Helical minibinder mutants against a Bacteroidota orotate phosphoribosyltransferase

A methionine on a methionine-rich helix stands out at this site, where it meets side chains from two binder helices. The target is orotate phosphoribosyltransferase from Bacteroidota, possibly a single domain of it, and the binder has 87 residues in three helices. All structures and binding effects here are computed predictions, not experimental findings.

Target sequence: MNLESPVKTLNKSQEEVYNFLMNIENFEKLMPENTKFEKISDTRFLFGLKGMPEIVLDLKEGIPHSKVVLGAASDKIPFQLTADIKELAADKTEVQLHFEGEFNAMMAMMVKGPITKFIGTLSDNMDVIA

Starting binder: SEEEKEKKAKEYERESKKIYRILKKYLKKLKEGKLSEEEEDELLEMAAILYIIIAALADEYYPRIIEILRELLKELEKRKKKRKKKQ

Computed backbone of the complex, before any changes:
């Protein structure tokens, strides 16, 4: 299953956007309110809700200054969230999020809509970088 | 616009009903013991992902989905704990 956000244009350099996204604590700033965030290490954090199961994510890869990859720490349902960062000008950058996940057909039918909307929300919230 | 908000709300309602029906089917299978331990673990992870995402989009989706996800997650965690204690 492969999903994309809309392309987001930011009035920041490619390097500024890359450095923001490589700091996993900044992902908390992109989330809606009401979500639990806990840093485990510089490359691992949990994301969830109080009193419920948590999702553990790893910062898998950074390709300066063009790509940041987060992935599931668990092998039960492997997924990745990739930010592709493209320089348009010295202070103008495009970002697009890509979600790739290995869901069976029934599970994919349930999560496709919500996940697409979620990465669209993350994209919209990137205005905090500005 | 108000028209765009209404169209979006109807889309979420239709999507919510589809998701709810599938979750009810999984809950029934789980309670009937028709899922393997591996299938239960996959369902637990999917349900956690879906719950967190839908809760983060709280003003977009119908609360009934949150309620059935809570029930599903509770049952899956209880069954996982029992499996660990039998070992």
């Amino acid at each position: 299953m492969n999903l994309e956000s809309p392309v987001k244009t930011l009035n920041k350099s490619q390097e500024e956007v890359y450095n923001f996204l490589m700091n996993i604590e900044n992902f908390e700033k992109l989330m809606p309110e009401n979500t639990k965030f806990e840093k485990i290490s510089d490359t691992r954090f949990l994301f969830g809700l109080k009193g419920m199961p948590e999702i553990v994510l790893d910062l898998k890869e950074g390709i300066p200054h063009s790509k940041v990859v987060l992935g599931a720490a668990s092998d039960k349902i492997p997924f990745q969230l990739t930010a592709d960062i493209k320089e348009l000008a010295a202070d103008k950058t495009e970002v697009q999020l890509h979600f790739e996940g290995e869901f069976n057909a029934m599970m994919a039918m349930m999560v496709k809509g919500p996940i697409t909307k979620f990465i669209g929300t993350l994209s919209d919230n990137m205005d905090v970088i500005a | 616009s108000e028209e765009e908000k209404e169209k979006k709300a109807k889309e979420y309602e239709r999507e919510s009903k589809k998701i709810y029906r599938i979750l009810k089917k999984y809950l029934k299978k789980l309670k009937e013991g028709k899922l393997s331990e591996e299938e239960e673990d996959e369902l637990l992870e999917m349900a956690a992902i879906l719950y967190i995402i839908i809760a983060a989009l709280a003003d977009e989706y119908y609360p009934r989905i949150i309620e059935i996800l809570r029930e599903l997650l509770k049952e899956l965690e209880k069954r996982k704990k029992k499996r660990k204690k039998k070992q």

That methionine is the target's Met110. Each mutant is made from and compared with the working design, the best so far. Mutations are always in the binder, and the residues they touch belong to the target.

1. Ile22 to Val and Met46 to Lys alter two residues beside target Met110. Ile22 also touches Met106 and Met109, while Met46 lies against Phe103, Met107 and Val111. The mutant ranks far lower, and no reliable complex emerges. Burying a charge in this greasy patch is a likely cost, though the shorter valine may contribute.

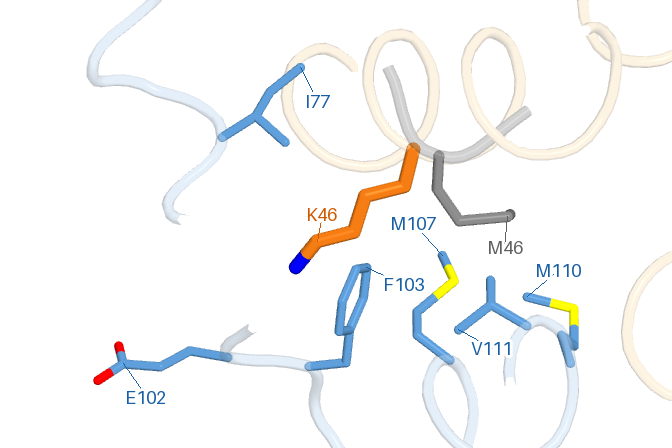
Met46 to Lys near target Phe103, Met107, Met110 and Val111, with the old side chain gray, the new one orange and target residues blue. These views use one predicted model apiece and draw its polar contacts as dashes; some don't hold up in repeat predictions, and the text doesn't count them.

2. Ala56 to Ile changes a helix 2 contact with target Pro32, and Tyr61 to Val a loop contact with Pro114 and Lys117. Predicted affinity falls. Ile56 additionally reaches Phe47, Gly48, Leu49 and Phe118, but Val61 loses hold of the target. Either crowding at 56 or the missing ring could explain the drop.

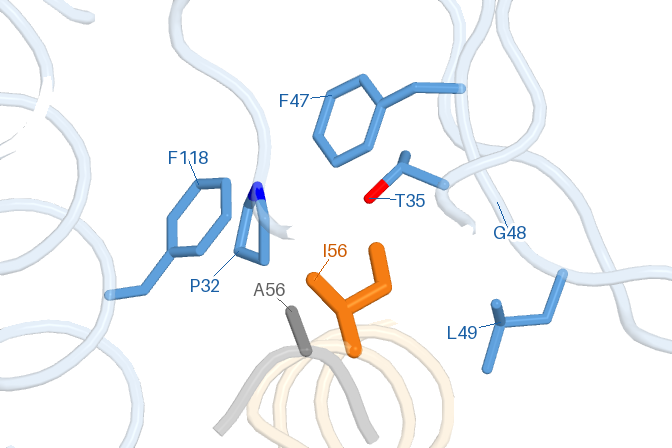
Ala56 to Ile near target Pro32, Phe47, Leu49 and Phe118.

3. This mutant combines Tyr26 to Val, Ala48 to Trp, Leu50 to Met and Ala55 to Phe. Tyr26 covers target Met106, Met107 and Met110, and Leu50 meets Met110, Val111 and Pro114; the alanines touch Pro53 and Leu49 respectively. It is predicted to weaken binding greatly. Val26 keeps only Met106 and Met50 loses Pro114, while the new rings add just Met52. Thinner coverage of the target helix is a plausible cause.

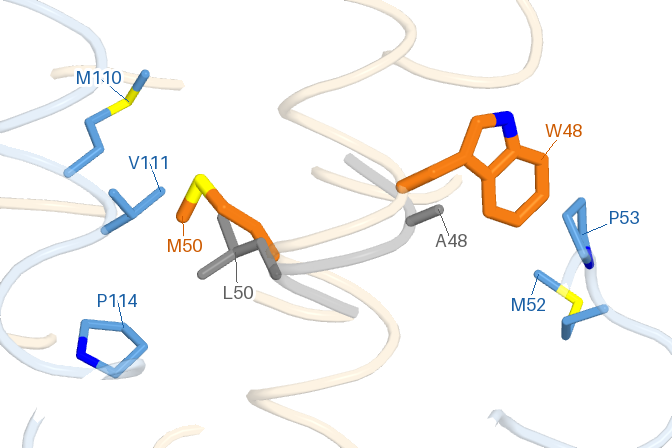
Leu50 to Met and Ala48 to Trp with target Met52, Pro53, Met110, Val111 and Pro114.

4. Asp41 to Asn neutralizes a salt bridge partner of target Lys76, and Leu50 to Ile reshapes the contact with Met110, Val111 and Pro114. Predicted affinity falls sharply, with no dependable binding pose. The lost charge may matter, as may isoleucine's branching close to the backbone in a tight spot.

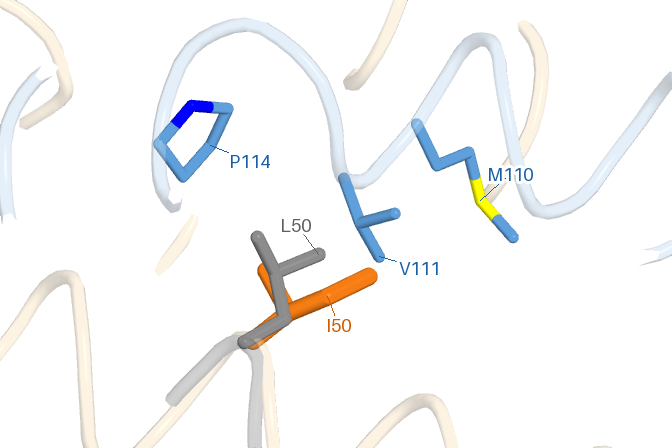
Leu50 to Ile beside target Met110, Val111 and Pro114.

5. Ala48 to Lys and Ile52 to Val face the target's strands, where Ala48 touches Pro53 and Ile52 meets Phe47, Gly48 and Ile55. The pair ranks higher and becomes the working design. Both positions keep their partners, while binder Met46 gains Ile77 and Tyr51 gains Pro53. Helix 2 may be settling differently, though neither mutation can be credited alone.

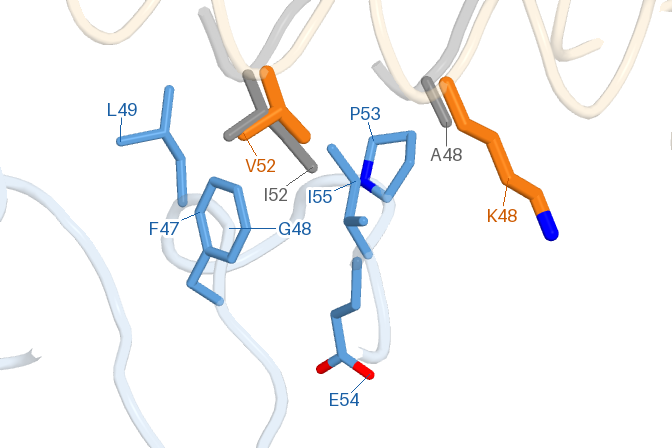
Ile52 to Val and Ala48 to Lys against target Phe47, Gly48, Pro53 and Ile55.

6. The mutations are Glu11 to Gln, Tyr12 to Gln, Glu45 to Lys and Arg70 to Gln. Glu11 pairs with target Lys117, Tyr12 rests against it, Glu45 contacts Lys76 and Ile77, and Arg70 grazes Met52. The mutant ranks lower. Gln12 hydrogen bonds to Lys117, but positions 11 and 45 disengage and binder Asp41 loses its bridge to Lys76. Removing acids near two target lysines probably hurts.

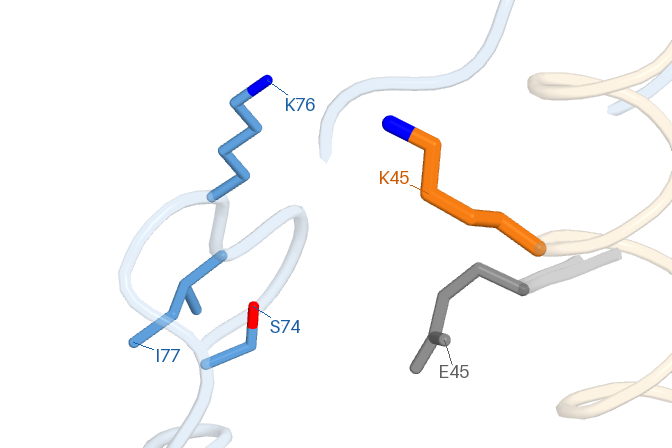
Glu45 to Lys near target Ser74, Lys76 and Ile77.

7. Ile22 to Lys and Ile54 to Gln put polar groups where isoleucines touch the target helix, the first at Met106, Met109 and Met110, the second at Pro114. A large fall in predicted affinity follows. Lys22 retains only Met110, Gln54 scarcely reaches Pro114, and both salt bridges to Lys117 disappear. This nonpolar surface seems to offer little in return for stripping water from polar groups.

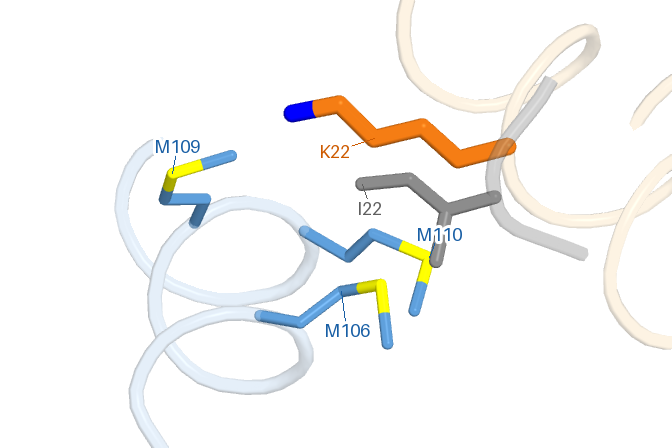
Ile22 to Lys beside target Met106, Met109 and Met110.

8. Glu11 to Tyr comes with Leu43 to Phe, Glu45 to Met and Leu57 to Asn. The original residues touch, in order, target Lys117, Met107, the Lys76 and Ile77 pair, and Pro114 plus Lys117. Together they are predicted to weaken binding. Asn57 hydrogen bonds to Lys117 but leaves Pro114, and binder Glu60 takes over the salt bridging from positions 11 and 15. The new polar contacts apparently fail to repay the losses.

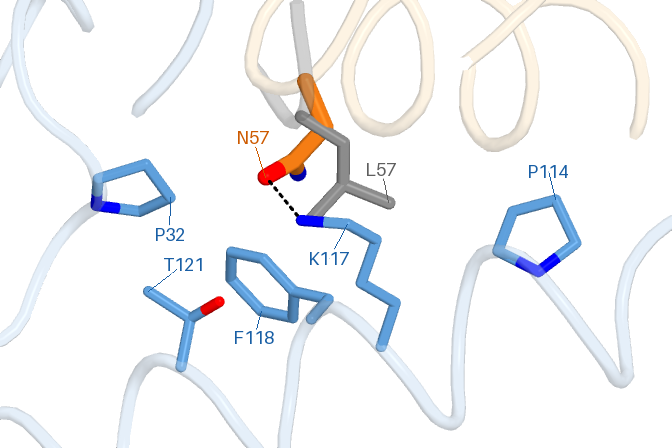
Leu57 to Asn near target Pro114, Lys117 and Phe118.

9. Val52 to Ile restores the starting residue against target Phe47, Gly48 and Ile55, while Arg70 to Glu reverses a charge that skims Met52. The ranking is essentially unchanged, and the working design stays. Ile52 adds Glu54, and Glu70 makes no lasting contact. Position 52 appears to accept either branched residue.

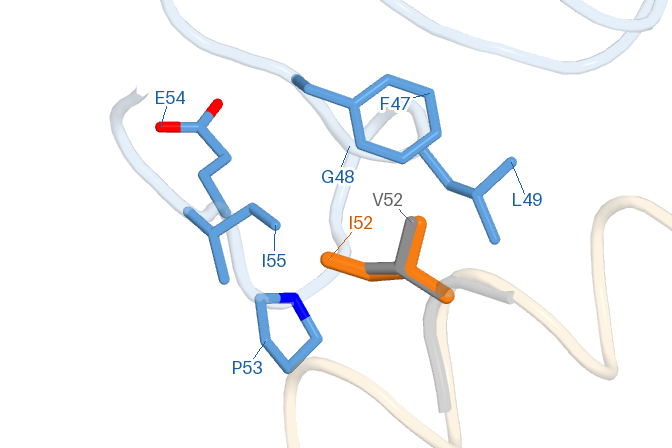
Val52 to Ile with target Phe47, Gly48, Glu54 and Ile55.

10. Ile22 to Ala, Ile49 to Leu, Arg70 to Met and Leu73 to Ile span all three helices. Ile22 touches target Met106, Met109 and Met110; Ile49 sits among Ile55, Phe79 and Phe103; Arg70 and Leu73 brush Met52 and Pro53 respectively. Predicted affinity rises, and all four are carried forward. Ala22 gives up Met109, Leu49 keeps its partners, and Met70 and Ile73 both settle on Pro53. Binder Tyr26 also gains a hydrogen bond to Asn104. Nonpolar cover for Pro53 may help, but no mutation is tested alone.

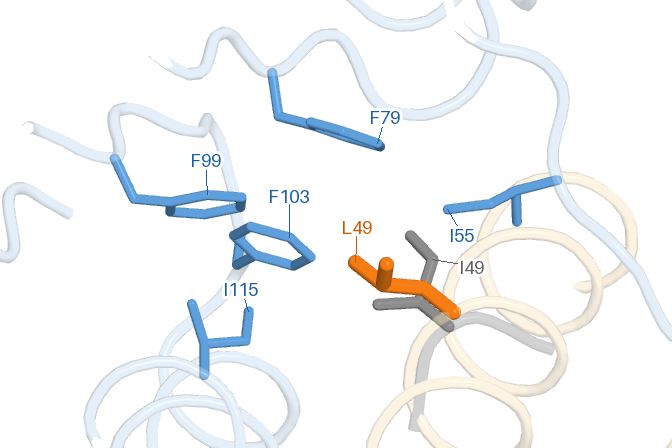
Ile49 to Leu among target Ile55, Phe79 and Phe103.

11. Glu15 to Gln, Ile19 to Val, Glu45 to Arg and Ala58 to Pro are made together. Glu15 bridges to target Lys117, Ile19 touches Met110 and Pro114, Glu45 meets Lys76 and Ile77, and Ala58 grazes Asn34. This mutant ranks much lower. Arg45 reaches Asp75, but the salt bridges to both lysines vanish and Val19 loses Pro114. Poorer charge matching is again a likely contributor.

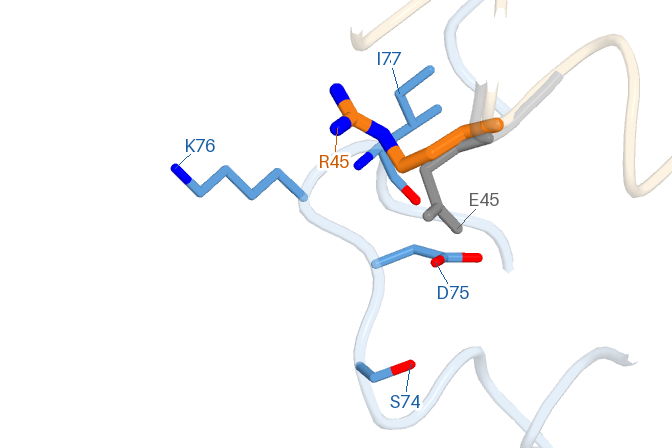
Glu45 to Arg beside target Asp75, Lys76 and Ile77.

12. Ala22 to Pro and Glu42 to Pro accompany Glu45 to Leu and Leu49 to Tyr. Ala22 touches target Met106 and Met110, both glutamates touch Ile77, Glu45 also meets Lys76, and Leu49 contacts Ile55, Phe79 and Phe103. Predicted affinity drops steeply. Tyr49 loses Phe103, and helix 3 leaves Pro53. Prolines may strain the helices, and tyrosine may be too large or polar for its pocket.

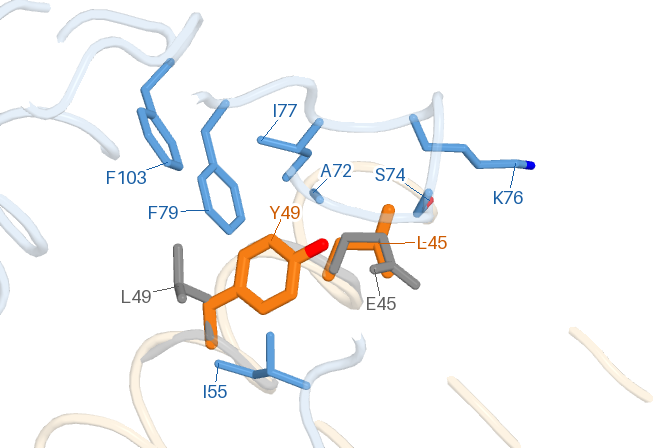
Leu49 to Tyr and Glu45 to Leu near target Ile55, Lys76, Ile77, Phe79 and Phe103.

13. Met46 to Phe changes the residue enclosed by target Ile77, Phe103, Met107, Met110 and Val111, and Ala58 to Gly removes a glancing contact with Asn34. Predicted affinity holds about level, so neither is kept. Phe46 has the same partners, suggesting that the pocket accommodates a nonpolar ring.

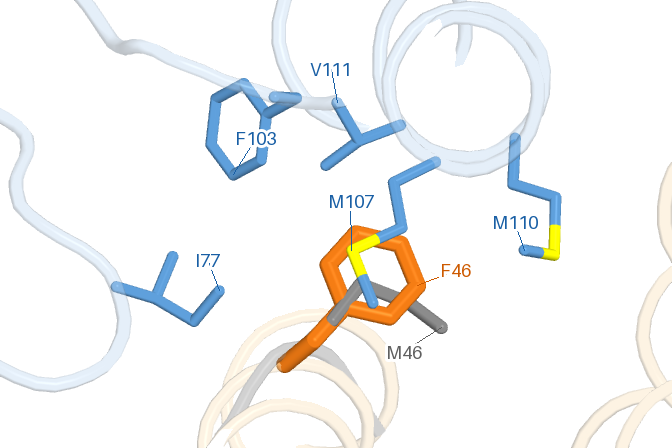
Met46 to Phe among target Ile77, Phe103, Met107, Met110 and Val111.

14. This set is Tyr26 to Phe, Glu42 to Asn, Glu45 to Asp and Ile54 to Phe. Tyr26 hydrogen bonds to target Asn104 and covers Met106, Met107 and Met110; the glutamates lie at the Lys76 and Ile77 loop, and Ile54 touches Pro114. It ranks far lower, without a trustworthy pose. The lost hydroxyl, shorter loop contacts and extra bulk at Pro114 are all possible causes.

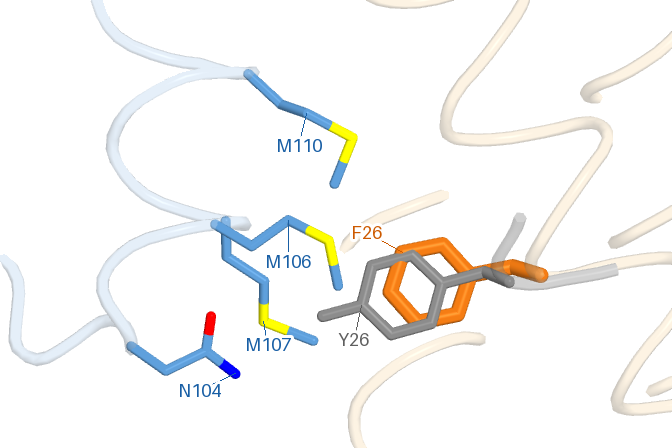
Tyr26 to Phe near target Asn104, Met106, Met107 and Met110.

15. Leu23 to Phe, Met46 to Trp, Leu50 to Phe and Leu57 to Trp all introduce rings. The first three positions share target Met110, and Leu50 and Leu57 share Pro114. The set is predicted to weaken binding severely. Trp57 gains Phe118, but Trp46 loses Met110 and Phe50 loses Pro114. The combined bulk probably prevents close seating.

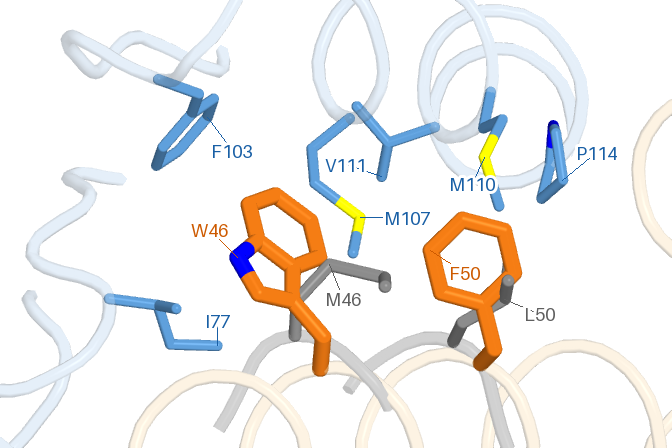
Met46 to Trp and Leu50 to Phe with target Phe103, Met110, Val111 and Pro114.

16. Glu11 to Lys reverses the charge facing target Lys117, while Leu23 to Asp, Tyr26 to Phe and Met46 to Ser alter three contacts with Met110. Predicted affinity falls a long way. Lys11 disengages, Asp23 hardly touches Met110, Phe26 lacks the Asn104 hydrogen bond, and Ser46 keeps only Phe103 and Met107. An underfilled pocket and an acid beside methionine are likely liabilities.

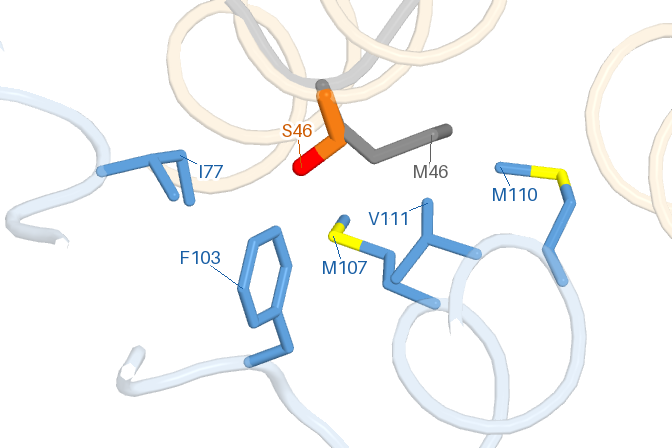
Met46 to Ser among target Ile77, Phe103, Met107, Met110 and Val111.

17. Lys31 to Arg lies away from the interface, and Met46 to Phe revisits the pocket between target Ile77, Phe103 and the Met110 helix. The mutant ranks about the same and is not adopted. Arg31 remains out of contact and Phe46 keeps methionine's partners, supporting the idea that the two are interchangeable here.

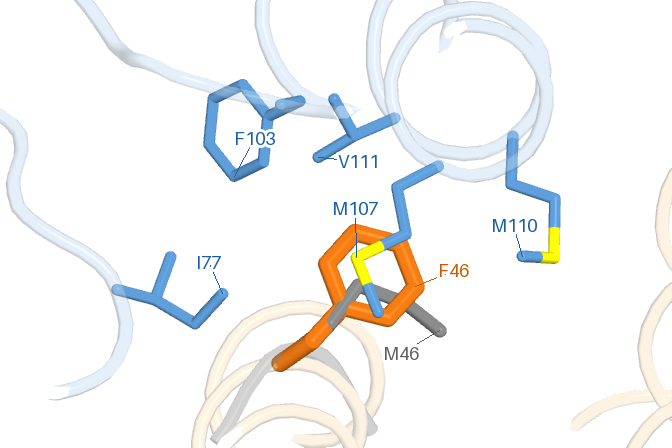
Met46 to Phe beside target Ile77, Phe103, Met107, Met110 and Val111.

The best design is mutant 10, which ranks above the start and has a confidently predicted interface. It carries Ile22 to Ala, Ala48 to Lys, Ile49 to Leu, Ile52 to Val, Arg70 to Met and Leu73 to Ile.

Final binder: SEEEKEKKAKEYERESKKIYRALKKYLKKLKEGKLSEEEEDELLEMAKLLYVIIAALADEYYPRIIEILMELIKELEKRKKKRKKKQ

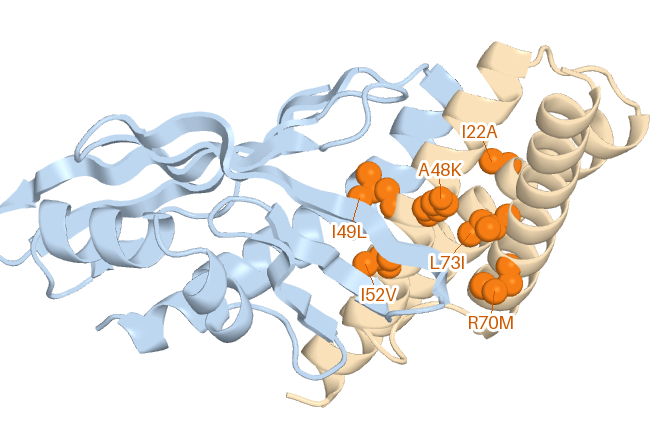
The final complex, with the target pale blue, the binder pale orange and side chains that differ from the start as orange spheres.

The predictions favor a closely fitted nonpolar face over target Met107, Met110, Val111 and Pro114. Binder position 46 takes Met or Phe, supported by Ile19, Leu23, Leu50, Ile54 and Leu57, with Tyr26 reaching target Asn104 and alanine sufficient at 22. Toward the target's strands, they favor Leu49, Val or Ile at 52, and nonpolar residues at 70 and 73 over target Pro53. At the rim, they favor acids at 11 and 15 for target Lys117, and at 41 and 45 near Lys76.

Lower-ranking mutants put polar or charged groups on the nonpolar face, several large rings in the core, prolines in helices, or a positive charge at 45. These features all came with other mutations, so the case against each is an inference.